A minibinder against a bacterial acyl-CoA thioesterase

A loop phenylalanine, set just ahead of a helix that begins with consecutive glycines, was the most distinctive residue of the site on this bacterial acyl-CoA thioesterase. The structures and binding effects described here all came from computation, and none was measured.

Target: MNNPIGTDINCAKQLTRQVVAPDEAKNPIGDIFGGWLLSHMDIAGGQRAYDVADGRAVTVAVDKMTFKKPLYAGDHLKIYTEVSSVGHTSVSIHVIVEVDRGGENIEVADGIFTFVAINKDKRPRPIYEE

Starting binder, 76 residues: MSLIEELKKKAEELAKEYGITDFTIILIKSDNYIFFMLHRYLDPDYNYFFVEYDIKKEELYAAIITEDKFKYFKIN

The binder laid its strands across the target helix running from G34 to I43, reaching target F33 in the preceding loop and the target strands that carry V58 to V62, M65 and F67. Each candidate was made from the template, the best design at that point, and compared with it. All substitutions were in the binder, and target residues are labelled as such.

(1) D22G+Y41H+E52D+K57L decreased predicted affinity. G22 gave up the salt bridge to target K122. H41 kept target V58 and formed a backbone hydrogen bond to target R56, but lost target I118 and K122. The weaker hold around that lysine may have outweighed new contacts with target F33, including one from D52.

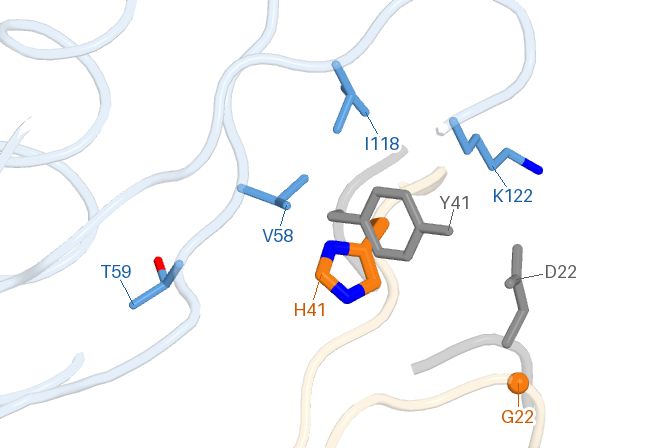
Y41H and D22G beside target V58, T59, I118 and K122, with old side chains in gray, new ones in orange and target residues in blue. Only one of the repeated predictions is pictured each time, with dashes for its possible hydrogen bonds; only those that persist from model to model count as bonds in the text.

(2) M37F+E52Y+K57Q+Y72K was predicted to be very harmful. F37 still met target D42, Y52 lay against target F33, and K72 kept that phenylalanine while hydrogen bonding to the backbone of target K26. These contacts did not explain the loss, although the bulkier rings at 37 and 52 may have fitted poorly.

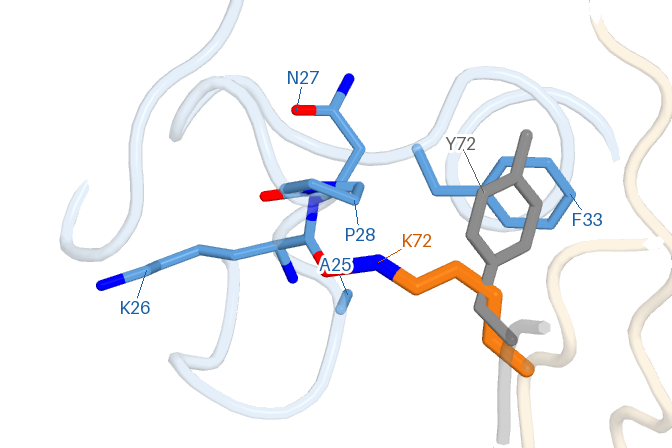
Y72K with target A25, K26, P28 and F33.

(3) With S30D+Y46F+F50L+F70L, predicted affinity fell. D30 added a hydrogen bond to the backbone of target F67, but the other positions each lost a partner: F46 left target I43, L50 left target S39, and L70 left target F33. The thinner nonpolar coverage probably cost more than the bond returned.

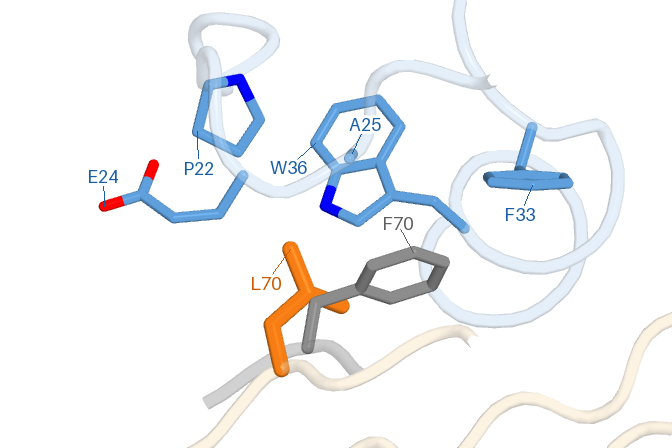
F70L with target E24, A25, F33 and W36.

(4) I28V+H39Y+Y41H+Y46R left predicted affinity about the same, and the template stood. The smaller V28 still reached target L38, V62 and M65, and R46 stayed against target I43. Y39 gained a hydrogen bond to the backbone of target T59, while H41 again lost target I118 and K122, so gains and losses may have cancelled.

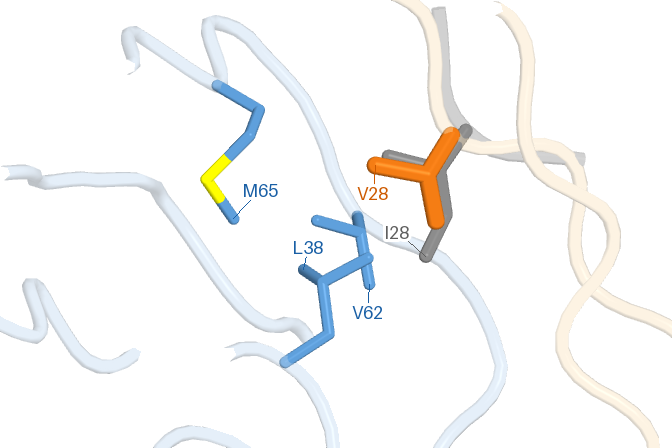
I28V with target L38, V62 and M65.

(5) Predicted affinity decreased sharply with I28F+Y46H. Both new side chains kept their partners, target L38, V62 and M65 for F28 and target I43 for H46, but binder F35 lost target G34. A plausible reading was that the ring at 28 was too large for its nonpolar recess and disturbed the neighbouring strand.

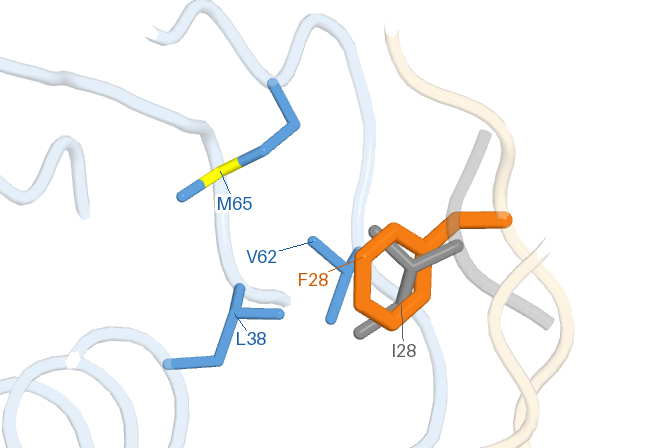
I28F with target L38, V62 and M65.

(6) L42F+Y46G+F50I+I65V was predicted to be harmless but brought no gain, and was not kept. I50 covered target G35, L38 and S39 as the phenylalanine had, V65 settled against target S39, and F42 traded target R56 for I118 and K122. G46 gave up target I43, which suggested that this loop contact was dispensable.

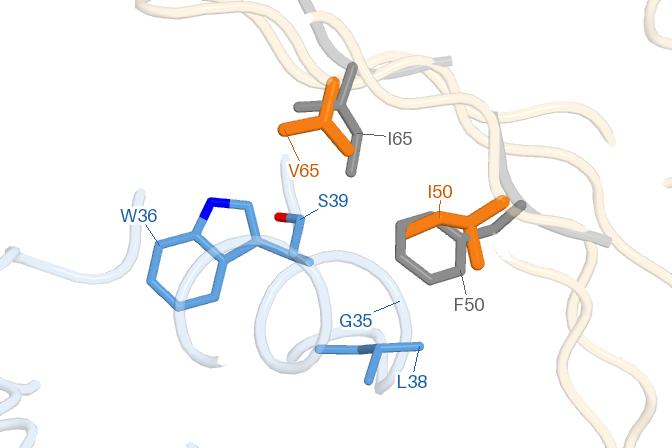
F50I and I65V with target G35, W36, L38 and S39.

(7) I28V+F50I increased predicted affinity and became the template. V28 retained target L38, V62 and M65, and I50 retained target G35 and S39 while releasing L38. Nearby, binder S30 gained target M65, binder F35 gained target G35, and binder M37 gained target L38. Smaller branched side chains, which suit strands, may have let the sheet sit closer to the helix. Each had appeared earlier in a neutral candidate, so neither could be credited alone.

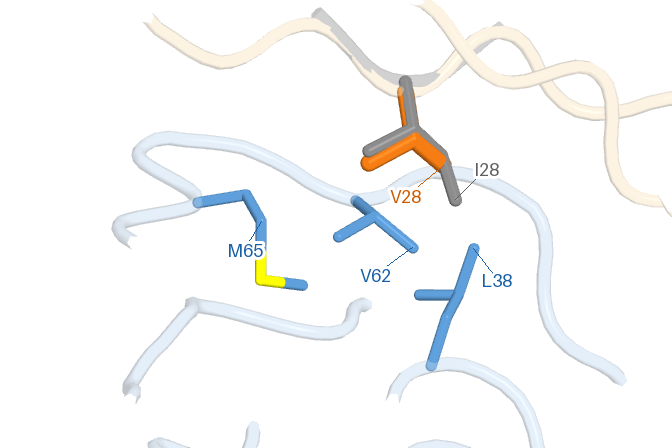
I28V in the pair I28V+F50I, with target L38, V62 and M65.

(8) V28A+Y41F made little difference to predicted affinity and was set aside. A28 kept target L38 and V62 but fell short of M65. F41 kept target V58 and K122 but, lacking the hydroxyl, lost the tyrosine's hydrogen bond to the lysine's backbone. Neither lost contact appeared essential.

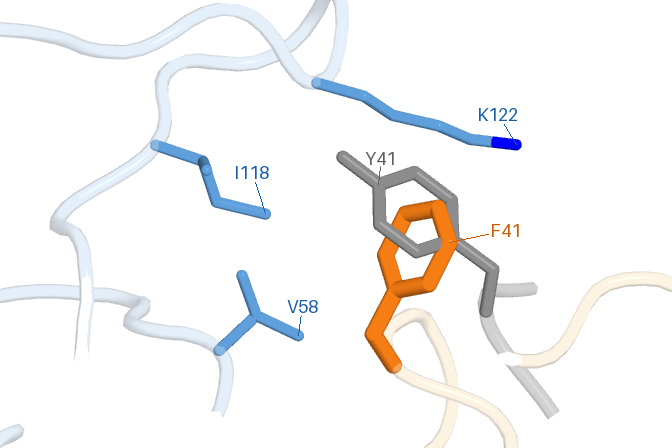
Y41F with target V58, I118 and K122.

(9) I26V+Y72S was predicted to be neutral, leaving the template in place. V26 lay along target V60 and A61 and also reached T59. S72 still touched target F33 but lost the hydrogen bond to the backbone of target K26. A large ring therefore seemed unnecessary at 72.

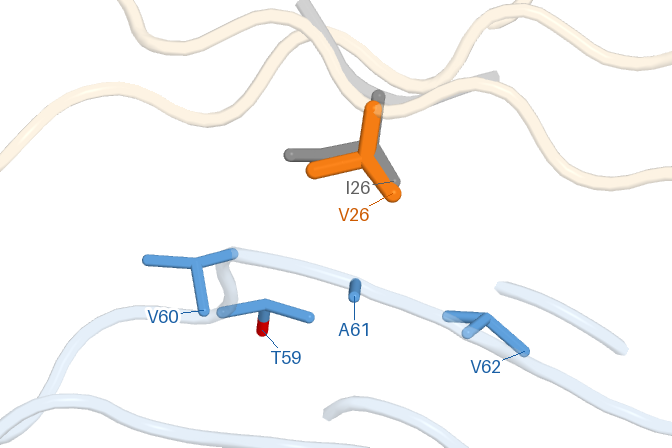
I26V with target T59, V60, A61 and V62.

(10) K29Y+M37I+Y41F+F70D caused a large decrease in predicted affinity. F70 had rested among target E24, A25, F33 and W36, whereas D70 only grazed the tryptophan. I37 lost target D42, F41 lost target K122, and Y29 remained peripheral. Replacing an aromatic ring with a carboxylate near target E24 was a likely contributor, though it was not tested alone.

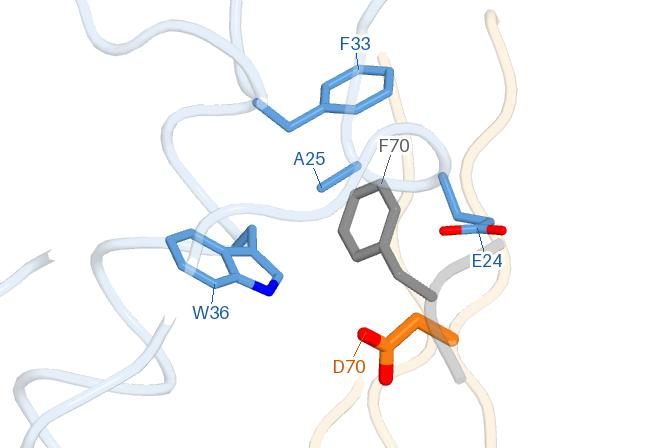
F70D with target E24, A25, F33 and W36.

(11) V28E+Y33F+Y48R+F70M was predicted to be severely harmful. The complex could not be modelled with confidence, so the new contacts were unknown. The substitutions put a charge at the position facing target L38, V62 and M65, removed the tyrosine that hydrogen bonded to target D42, and took away the ring beside target W36. Any of these could have contributed.

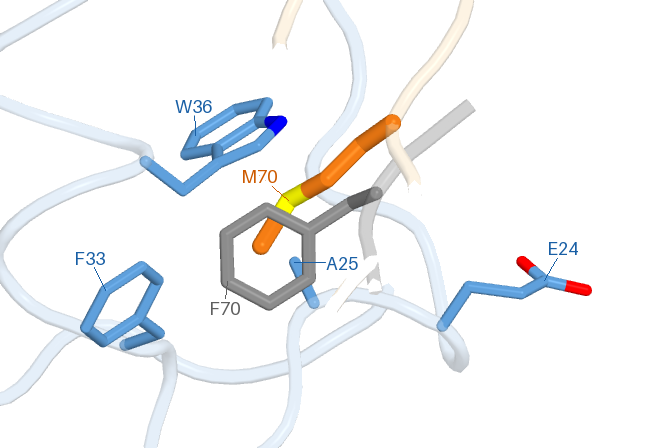
F70M with target E24, A25, F33 and W36.

(12) Y33F+F35Y+Y48F+E52M lowered predicted affinity. Binder Y35 kept the phenylalanine's partners, but binder F33 lost target F67, and F48 lost the hydrogen bond to target D42. In the template, E52 hydrogen bonded to the backbone of target G34 and G35, where a carboxylate suits the free amides at the start of a helix. M52 touched target F33 instead. The lost polar contacts offered a likely explanation.

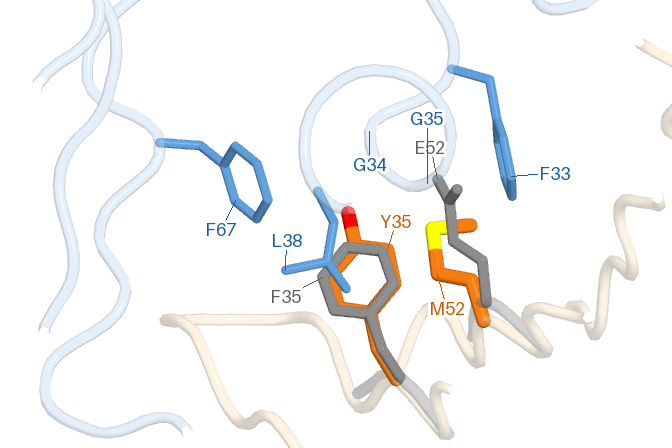
F35Y and E52M with target F33, G34, G35, L38 and F67.

(13) I26V+L42Y+Y46N+I65V was predicted to be helpful and was carried forward as the template. V26 added target T59, and V65 added target W36 to its contact with S39. Y42 let go of target K122 and N46 only brushed target I43, while binder T24 gained target V58 and binder Y41 gained target I118. Shorter strand side chains may again have improved the fit, but no single substitution was shown to be responsible.

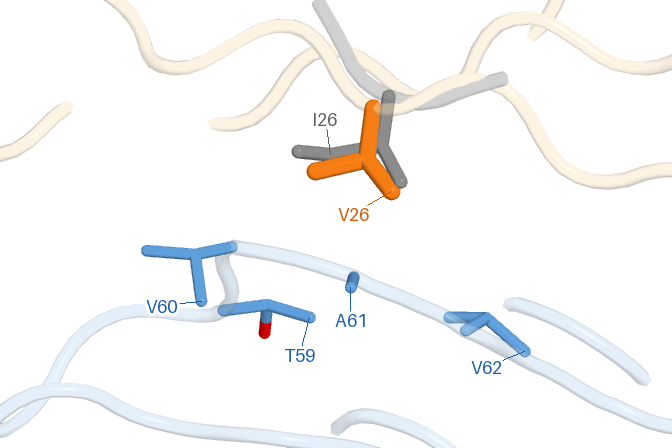
I26V from candidate 13, with target T59, V60, A61 and V62.

(14) Predicted affinity held level with P44E+Y72S+F73I+I75L, which was not adopted. E44 formed a salt bridge with target R56, S72 stayed against target F33, and positions 73 and 75 remained off the interface. The new charge pair may have been too exposed to help, or was offset as binder I50 lost target S39 and binder Y61 lost target P28.

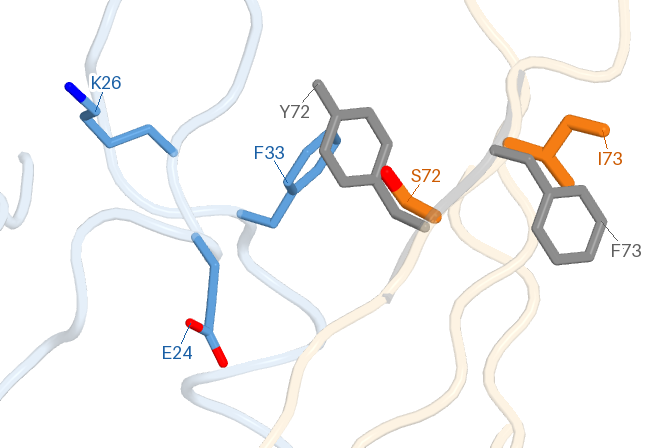
Y72S and F73I with target E24, K26 and F33.

(15) D22F+S30N+F35W+F70Q reduced predicted affinity greatly. F22 lost the salt bridge to target K122, and N30 exchanged its packing for a hydrogen bond to the backbone of target M65. Binder W35 gained that methionine but left target G34 and G35, as though too large for the space over the glycines. Q70 retained only target W36. With several anchors altered together, the loss could not be assigned to one.

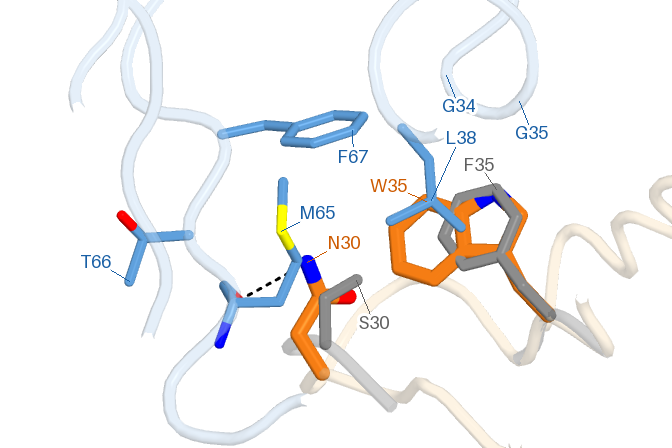
F35W and S30N with target G34, G35, L38, M65 and F67.

(16) N32Q+Y72S had no clear effect on predicted affinity, and the template was retained. Q32 reached the backbone of target F67 with a hydrogen bond, and S72 again kept target F33. An added bond at the rim, where water competes for the same groups, apparently offered little.

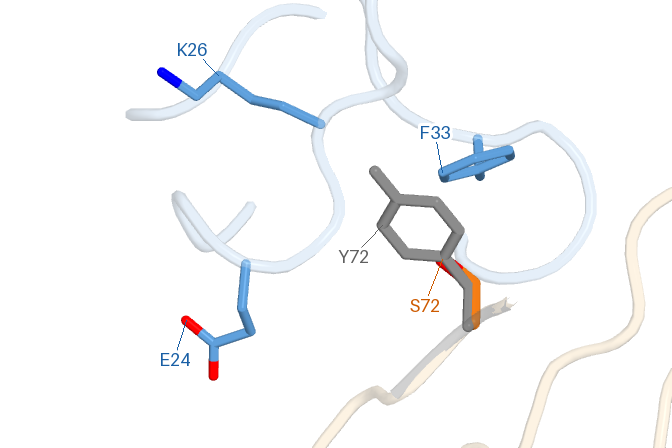
Y72S with target E24, K26 and F33.

(17) F35T+I50N+E67D+D68N was predicted to be harmful. T35 held only target L38, giving up target G34, G35 and F67. N50 replaced nonpolar contact with hydrogen bonds to target S39 and the backbone of target G35, D67 formed a salt bridge with target R17, and N68 skimmed target E24. The polar gains evidently did not make up for a less hydrophobic centre.

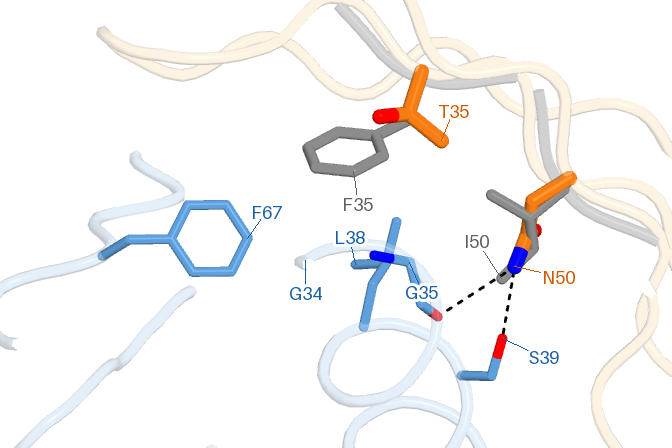
F35T and I50N with target G34, G35, L38, S39 and F67.

(18) H39R+K57T left predicted affinity essentially unchanged and was not kept. R39, like the histidine, made only marginal contact with target D42 and formed no salt bridge despite the opposite charge. T57 lost a faint contact with target I29. Both positions appeared peripheral.

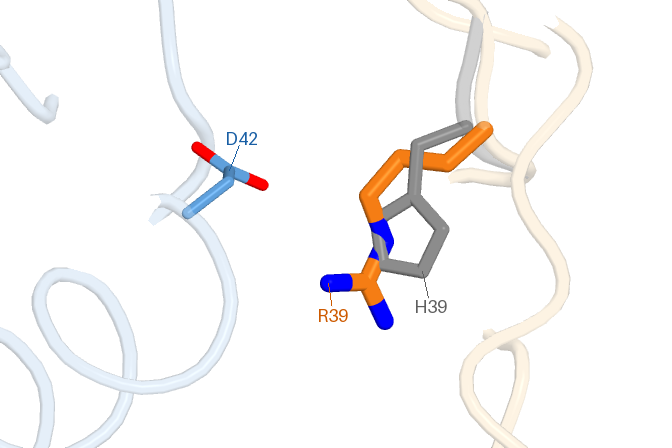
H39R with target D42.

(19) For V28M+E67Y, predicted affinity dropped steeply. M28 kept target V62 and M65 but shifted from target L38 to F67, and Y67 made no lasting contact. Binder E52 lost its hold on target G34, including the backbone hydrogen bond, and binder Y41 lost target I118. As with phenylalanine, a longer side chain at 28 may have pushed the sheet out of position.

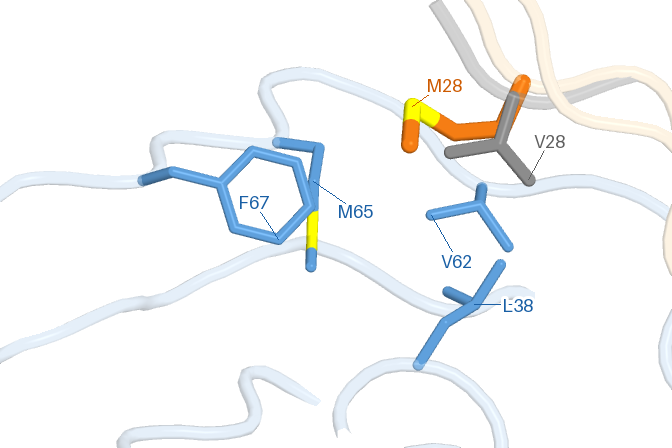
V28M with target L38, V62, M65 and F67.

The best design was candidate 13, which carried I26V+I28V+L42Y+Y46N+F50I+I65V relative to the start. Its predicted affinity was higher than that of the starting binder, and its interface was modelled with confidence.

Final binder: MSLIEELKKKAEELAKEYGITDFTIVLVKSDNYIFFMLHRYYDPDNNYFIVEYDIKKEELYAAIVTEDKFKYFKIN

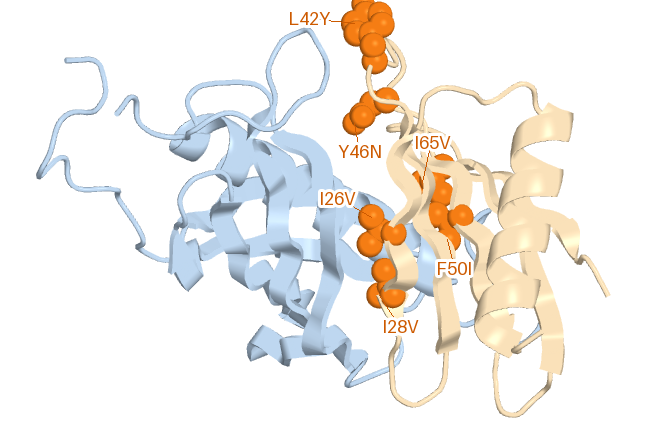
The whole final complex, with the target in pale blue, the binder in pale orange and the side chains that differ from the start as orange spheres.

The predictions favored a close-fitting sheet with compact nonpolar side chains, although every substitution was assessed in combination with others. Binder position 28, facing target L38, V62 and M65, suited valine and tolerated alanine, whereas phenylalanine, methionine and glutamate each accompanied a large predicted loss. Isoleucine at 50 and valine at 65 fitted against the target helix, and valine at 26 fitted along target T59 to A61. Phenylalanine was favored at binder 35, over the target glycines, and at binder 70, beside target F33 and W36.

Among polar contacts, the predictions favored keeping binder E52 at the backbone of target G34 and G35, binder Y48 at target D42, and binder D22 at target K122, since every candidate that replaced one of them fared worse. Binder positions 39, 46 and 72 were more permissive. The changes to avoid were extra bulk or charge at 28, loss of the phenylalanines at 35 and 70, and the exchange of central nonpolar contacts for polar ones.